# Antibody Fv variants against a cytochrome c oxidase copper chaperone

Target, cytochrome c oxidase copper chaperone from leotiomyceta: MSWFFGSSKGAAEQTPAPAAAQSTSTEKPKPCCVCKTEKAARDDCMLFSKSDDPAQECKPLIEQYKACMAGYGFKV

Starting Fv, with heavy chain (HC) and light chain (LC) each numbered sequentially: VH: QVQLQESGPGLVKPSQTLSLTCSFSGFSLTDSSYDPGWIRQPSGKGLEWLAYISQDDYTNYNPSLKSRLTISKDTSKNQVSLKITSVTAADTAVYFCARIQFGSADYWGQGTLVTVSS VL: DIQMTQSTSSLSASVGDRVTITCRASQRVDIRFAWYQQKPGKAVKLLIYYEAFLQSGVPSRFSGSGSGTDYTLTISSLQQEDFATYFCQQNLGNPWTFGQGTKLEIK

The predicted pose of the binder on its target:
Amino acid sequence: MSWFFGSSKGAAEQTPAPAAAQSTSTEKPKPCCVCKTEKAARDDCMLFSKSDDPAQECKPLIEQYKACMAGYGFKV
Amino acid sequence: QVQLQESGPGLVKPSQTLSLTCSFSGFSLTDSSYDPGWIRQPSGKGLEWLAYISQDDYTNYNPSLKSRLTISKDTSKNQVSLKITSVTAADTAVYFCARIQFGSADYWGQGTLVTVSS
Amino acid sequence: DIQMTQSTSSLSASVGDRVTITCRASQRVDIRFAWYQQKPGKAVKLLIYYEAFLQSGVPSRFSGSGSGTDYTLTISSLQQEDFATYFCQQNLGNPWTFGQGTKLEIK
Repeated sequence: MSWFFGSSKGAAEQTPAPAAAQSTSTEKPKPCCVCKTEKAARDDCMLFSKSDDPAQECKPLIEQYKACMAGYGFKV
Repeated sequence: QVQLQESGPGLVKPSQTLSLTCSFSGFSLTDSSYDPGWIRQPSGKGLEWLAYISQDDYTNYNPSLKSRLTISKDTSKNQVSLKITSVTAADTAVYFCARIQFGSADYWGQGTLVTVSS
Repeated sequence: DIQMTQSTSSLSASVGDRVTITCRASQRVDIRFAWYQQKPGKAVKLLIYYEAFLQSGVPSRFSGSGSGTDYTLTISSLQQEDFATYFCQQNLGNPWTFGQGTKLEIK
């Protein structure tokens, strides 16, 4: 939760709702198009992990992505 | 509380081997989430990554220094060590140990100054 | 080696200012990017990792962003304790490299 509020990119990166920080719009965004930084961090950790248990190593990032998606109403 | 403390010789003569030790408290080096490592800052210069050692003693070294560096870990003492052979004045720096997660040093020691001088 | 360039070596500001510190990578490093704070006599602190993730215990006035090879650290309302030197870092290439630092001074 706190990571999402602290991002200088805002909640939606450089998406076209360009003049405004977004939380919820009149159009619900698609799952592909929100939480991109959180998804990239999870994917990077999982892809490049040298651990015997990548899911445990990457757990903080997996949970941050889940929390971000939950804020938009998506379960992952 | 996570704490990291460097211990080093202060003064080393050229051509000798510089040996550093870092003691960790507040977490265990057996925790596979974290890798210990070393960074230095020469006087008036930026930070320079030196080495880290991960689970099962996998090591990564700065390629420009690799032939002179040895990192080792003693999990029973919760310590990491660094040796730099054949030192010169260019090795004069503040040396930091660090704890690494996700390619970033989330905790650093206070640093220890090592001066290489005749 | 991937070079990290902080073109501004020193920046003056007042308490309450919004401050932006920039860093450019010599090639794309995507999210493999972090910001650190260094003060004399104190341990270096991680502020931002994975480009934009705020480290635990770091105030929410700090934020990170990036586009292409350009990265920024923003302090939304500068506090007295924020006067320090700030370093960027990439962890994509071997060796991992840091920028030269930007010293933030009181005006």

All structures and binding effects here are computed predictions, and experiments might show something different.

1. With asparagine in place of LC Phe53, the complex was predicted to form less readily than with the starting design. The phenylalanine, in CDR-L2, had rested against target Thr37, Glu38, Ala41, Leu61 and Gln64, whereas the variant could not be placed reliably on the target. A small polar amide was probably a poor match for the methyl and methylene groups of this helical surface.

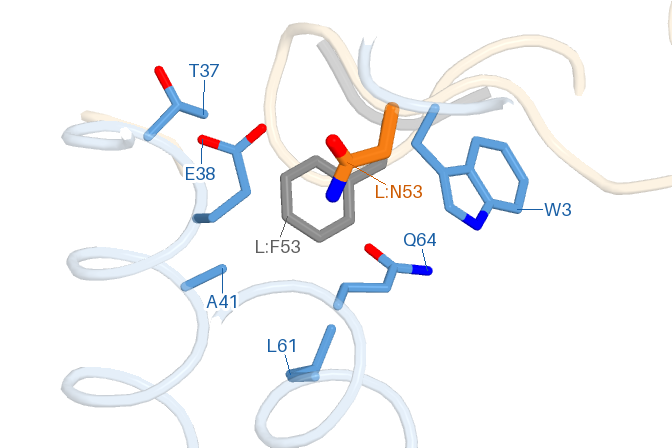
Asparagine in place of LC Phe53 near target Thr37, Glu38, Ala41, Leu61 and Gln64, with the old side chain gray, the new one orange and target residues blue. Throughout, dashed lines are the polar contacts of just the one model drawn; the text goes by what most predictions agree on, which may be fewer bonds.

2. Leucine in place of LC Phe53 was a predicted affinity-enhancing mutation. Leucine kept the contacts with target Thr37, Glu38 and Gln64 and gave up those with Ala41 and Leu61. The binder shifted, bringing LC Ala52 against target Thr37, so a smaller side chain that was still hydrophobic may have let the loop settle more comfortably. This became the best design so far.

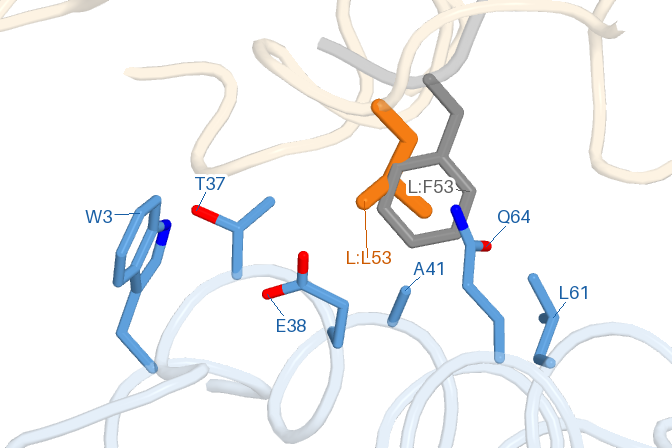
Leucine in place of LC Phe53, with target Thr37, Glu38, Ala41, Leu61 and Gln64.

3. Lysine in place of LC Tyr50 made predicted binding much weaker. This CDR-L2 tyrosine had lain against target Ala41, Asp44 and Leu61 and formed a hydrogen bond to Asp44. With lysine, no dependable binding mode emerged. Although lysine can pair with aspartate, its flexible chain apparently could not stand in for the flat ring, and the tyrosine stayed.

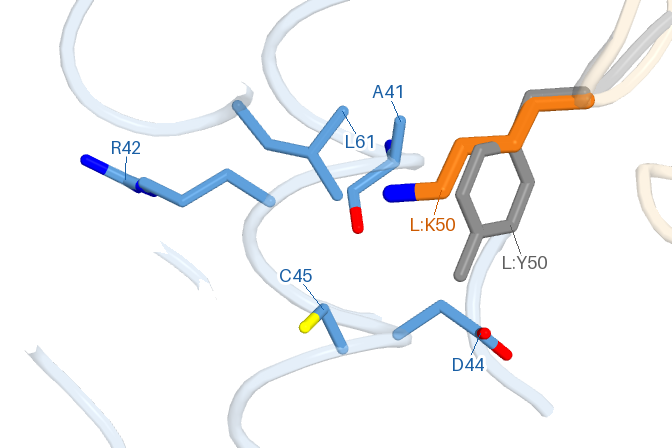
Lysine in place of LC Tyr50, with target Ala41, Asp44 and Leu61.

4. With asparagine in place of HC Ser33, the complex was expected to form about as readily as before. The serine, in CDR-H1, had only grazed target Glu57. After a shift in the binder's position, asparagine reached target Gln56 as well, but both contacts were faint and seemingly buried too little surface to matter. The mutation was not carried forward.

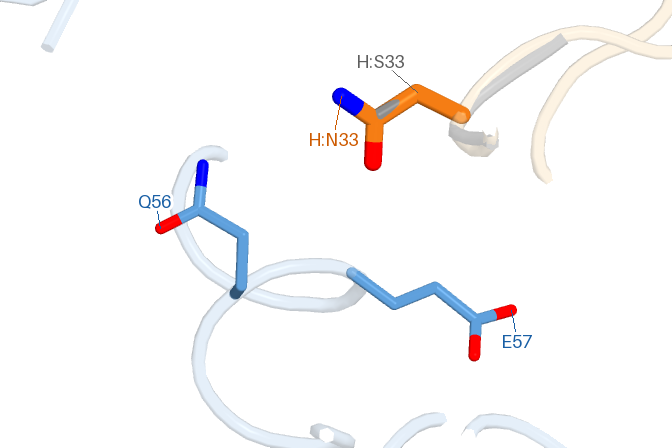
Asparagine in place of HC Ser33, with target Gln56 and Glu57.

5. Leucine in place of LC Arg28 was computed to be roughly affinity-neutral. Neither residue made lasting contact with the target from this CDR-L1 position, though the binder's placement moved. Trading a charge for a hydrophobic group probably mattered little because the side chain lay outside the interface. The best design so far was unchanged.

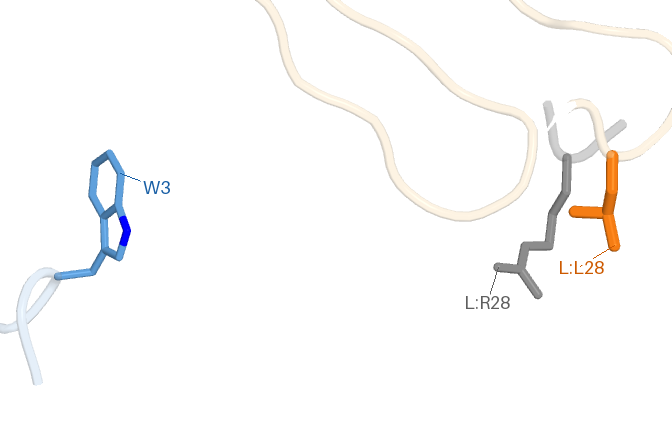
Leucine in place of LC Arg28, with target Trp3.

6. Isoleucine in place of LC Arg32 made modelled binding weaker. The arginine, in CDR-L1, had formed a salt bridge with target Asp44. The variant bound in a different orientation, with isoleucine only brushing target Arg42. A short hydrocarbon side chain offers nothing to a carboxylate, so loss of the charge pair was the likely cause. Arginine was retained.

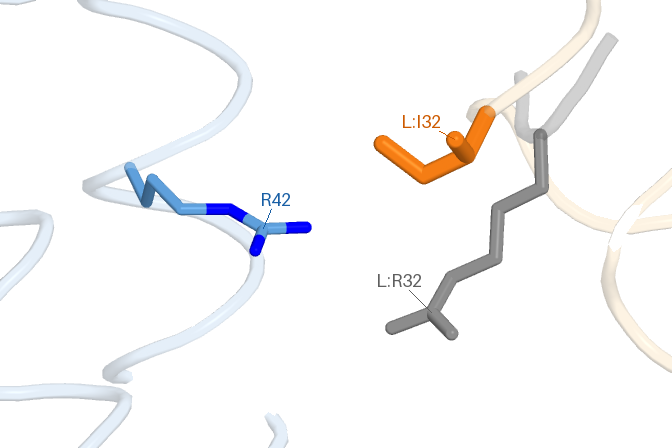
Isoleucine in place of LC Arg32, with target Arg42.

7. With threonine in place of LC Ala52, the complex was predicted to form less readily. The alanine's methyl group had sat against target Thr37, and the variant's position on the target was uncertain. A branched side chain may have crowded this part of CDR-L2, although there were no trustworthy new contacts to confirm it. The mutation was dropped.

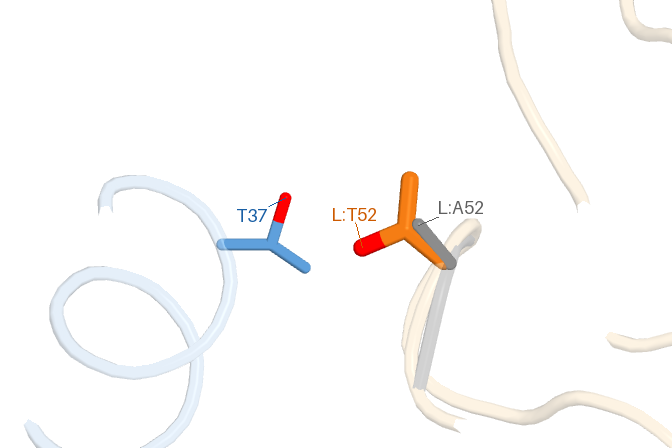
Threonine in place of LC Ala52, with target Thr37.

8. Lysine in place of LC Ile31 was predicted to be strongly affinity-reducing. From CDR-L1, the isoleucine had covered target Ala40 and Ala41, a small nonpolar patch on a helix. The lysine variant found no well-defined fit. Alanines cannot compensate a charged group for the water it sheds on burial, which plausibly explained the loss. Isoleucine stayed.

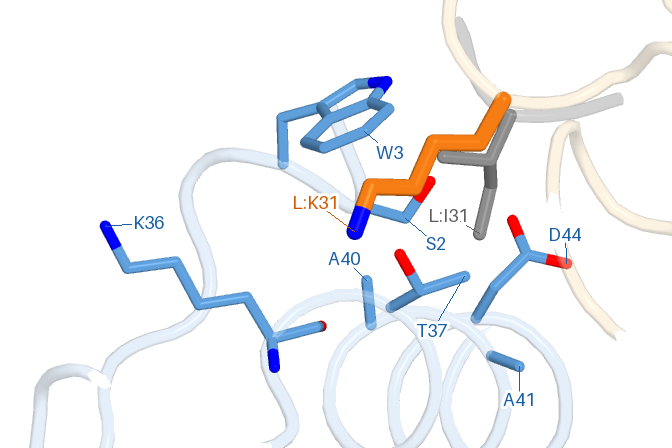
Lysine in place of LC Ile31, with target Lys36, Thr37, Ala40, Ala41 and Asp44.

9. Phenylalanine in place of LC Tyr50 made computed binding weaker and was not kept. The binder shifted, and the ring still met target Ala41, Asp44 and Leu61, but the hydrogen bond to Asp44 went with the hydroxyl. Taken with the larger loss in step 3, this suggested that both the ring and the hydroxyl of the tyrosine contributed.

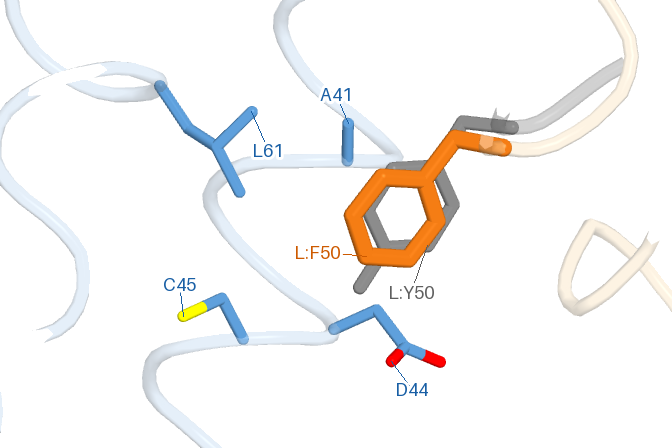
Phenylalanine in place of LC Tyr50, with target Ala41, Asp44, Cys45 and Leu61.

10. With tyrosine in place of HC Ser33, the complex was predicted to form more readily. Where serine had scarcely reached target Glu57, tyrosine packed against Gln56 and Glu57 as the binder adjusted its position. The broad ring probably covered the carbon portions of these polar side chains in a way that serine and asparagine could not. The mutation joined LC Leu53 in the best design so far.

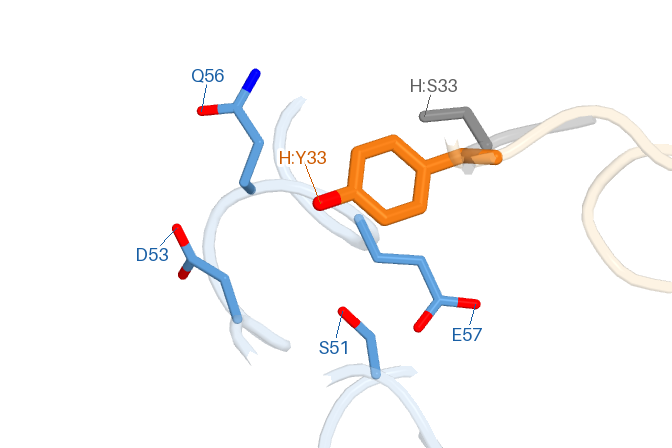
Tyrosine in place of HC Ser33, with target Ser51, Asp53, Gln56 and Glu57.

11. Tyrosine in place of LC Ile31 was a sharply affinity-reducing mutation in the predictions. Isoleucine touched target Ala40 in the best design so far, while the variant had no reliable bound arrangement. The ring may have been too bulky for the space against the helix. Since lysine had also fared badly, the position appeared to suit a compact hydrophobic residue, and isoleucine was kept.

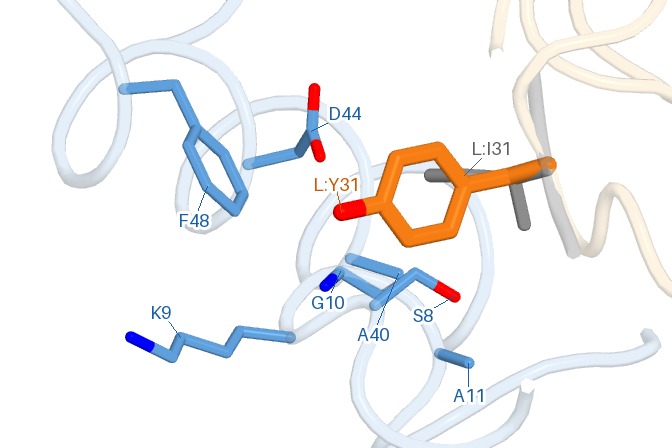
Tyrosine in place of LC Ile31, with target Ala40, Asp44 and Phe48.

12. Glutamate in place of HC Tyr33 made predicted binding far weaker. The tyrosine's packing against target Gln56 and Glu57 disappeared, the binder moved, and glutamate found no consistent partner. Besides removing the ring, the mutation put a negative charge near an acidic stretch of the target, where repulsion may have added to the cost. Tyrosine remained.

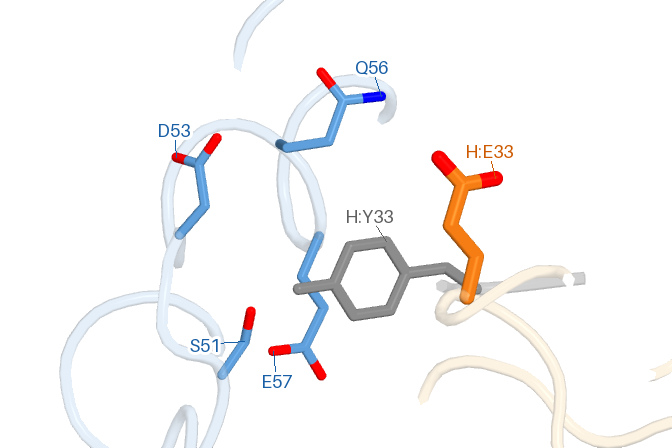
Glutamate in place of HC Tyr33, with target Ser51, Asp53, Gln56 and Glu57.

13. With serine in place of HC Tyr58, the complex was predicted to form much more readily. The tyrosine, in CDR-H2, had made no persistent target contact, and serine itself only skimmed target Lys50. The gains lay with its neighbours: HC Gln55 now packed against target Lys50 and Ser51, and the backbone of HC Asp56 formed a hydrogen bond to the backbone of Lys50. Meanwhile LC Ala52 parted from target Thr37. Removing the bulky ring probably allowed CDR-H2 to close on the target loop. This became the best design so far.

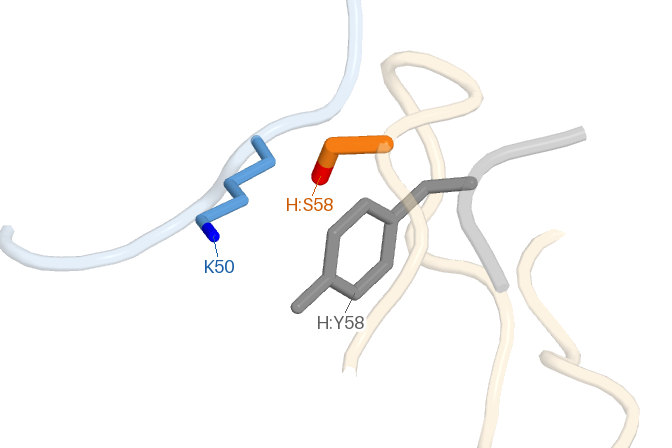
Serine in place of HC Tyr58, with target Lys50.

14. Isoleucine in place of HC Phe102 was computed to reduce affinity greatly and was discarded. The CDR-H3 ring had spanned target Cys45, Pro60 and Leu61, and isoleucine no longer reached Pro60. As the binder shifted, LC Tyr49 met target Leu61, but HC Tyr33 lost a contact with target Ser51 and HC Asp56 lost its backbone hydrogen bond. The ring's size and shape seemed to matter both for covering this hydrophobic patch and for positioning the other HC loops.

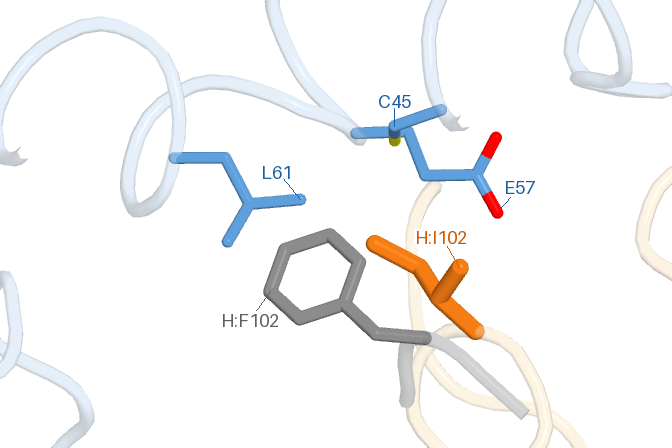
Isoleucine in place of HC Phe102, with target Cys45, Glu57 and Leu61.

15. Histidine in place of HC Asp56 made modelled binding weaker. Aspartate had packed against target Lys50 and shared a backbone hydrogen bond with it. Histidine made only glancing contact with target Lys50 and Asp52, and HC Gln55 also came away from Lys50. A backbone bond can depend on the side chain, and here the larger, mostly uncharged ring may have disturbed the approach of CDR-H2 to the lysine. Aspartate stayed.

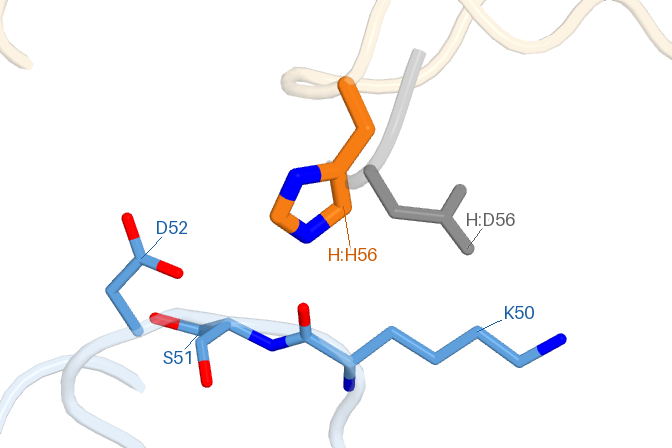
Histidine in place of HC Asp56, with target Lys50, Ser51 and Asp52.

16. With threonine in place of HC Ser58, the complex was expected to form about as readily, and serine was retained. The binder shifted, and the faint contact with target Lys50 vanished at no evident cost. This supported the reading that the gain in step 13 came from having a small residue here, with little owed to serine's own contact.

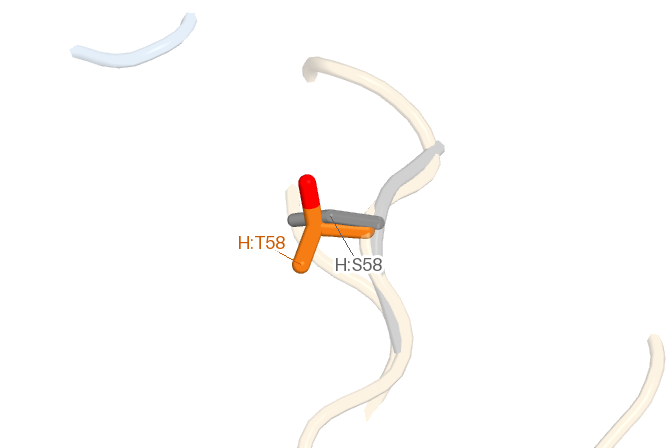
Threonine in place of HC Ser58, with no target residue near enough to be drawn.

17. Serine in place of LC Leu53 was predicted to be a severely affinity-reducing mutation. Leucine had leaned on target Thr37, Glu38 and Gln64, and without it the binder could not be positioned with any certainty. As with asparagine in step 1, a small polar residue presumably supplied too little nonpolar surface. Leucine was kept.

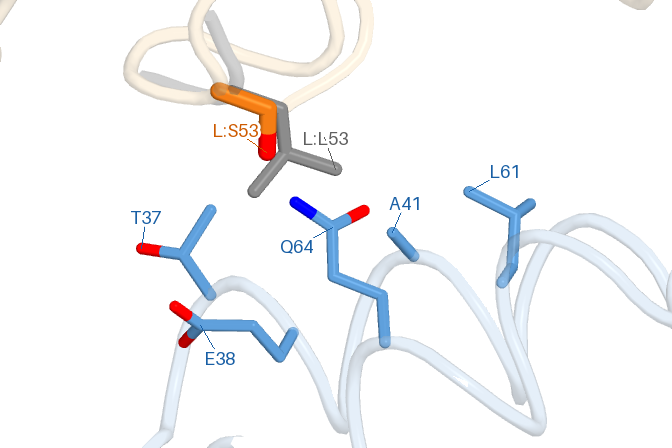
Serine in place of LC Leu53, with target Thr37, Glu38 and Gln64.

18. Glycine in place of LC Arg32 made predicted binding much weaker and was not adopted. It removed the side chain that formed the salt bridge to target Asp44, and no convincing bound structure remained. Isoleucine had also broken that bridge in step 6, but glycine may additionally have left a gap and loosened CDR-L1.

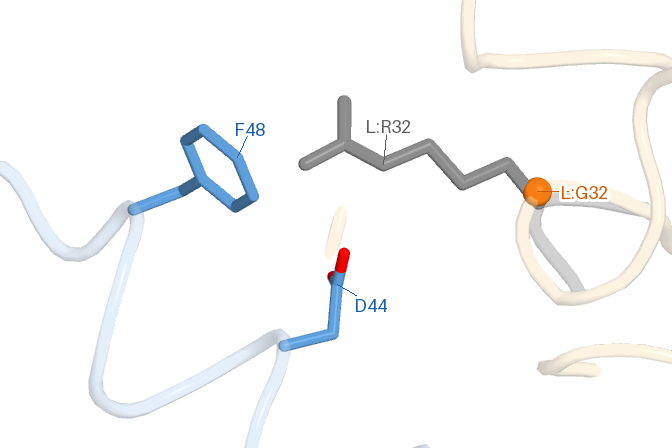
Glycine in place of LC Arg32, with target Asp44 and Phe48.

The best design overall came from step 13. It carried leucine in place of LC Phe53, tyrosine in place of HC Ser33 and serine in place of HC Tyr58. It was predicted to bind far better than the starting design, and its interface was modelled with confidence.

Final Fv: VH: QVQLQESGPGLVKPSQTLSLTCSFSGFSLTDSYYDPGWIRQPSGKGLEWLAYISQDDSTNYNPSLKSRLTISKDTSKNQVSLKITSVTAADTAVYFCARIQFGSADYWGQGTLVTVSS VL: DIQMTQSTSSLSASVGDRVTITCRASQRVDIRFAWYQQKPGKAVKLLIYYEALLQSGVPSRFSGSGSGTDYTLTISSLQQEDFATYFCQQNLGNPWTFGQGTKLEIK

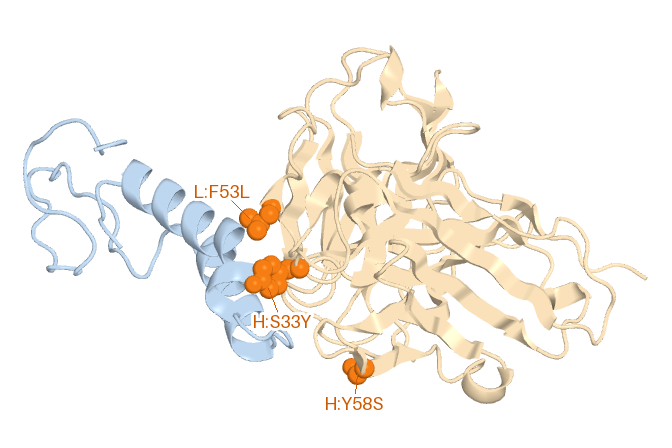
The whole final complex, with the target pale blue, the binder pale orange and the side chains that differ from the start as orange spheres.

On the target's helices, the predictions favored well-fitted hydrophobic residues together with polar partners for Asp44. That aspartate took a salt bridge from LC Arg32 and a hydrogen bond from LC Tyr50, whose ring also covered target Ala41 and Leu61. Medium-sized aliphatic side chains did best at LC Ile31, over target Ala40 and Ala41, and at LC Leu53, against target Thr37, Glu38 and Gln64. The target patch of Cys45, Pro60 and Leu61 preferred the aromatic ring of HC Phe102.

Around the target's loop, the predictions favored a large ring at HC Tyr33, against target Ser51, Gln56 and Glu57. They also favored a small residue, serine or threonine, at HC position 58, apparently so that HC Gln55 could reach target Lys50 and Ser51 and HC Asp56 could bond to the backbone of Lys50.

On the LC, the predictions argued against removing either partner of target Asp44, against small polar residues at position 53, and against lysine or tyrosine at 31 and threonine at 52. On the HC, they disfavored glutamate at position 33, histidine at 56, a bulky tyrosine at 58 and loss of the ring at 102.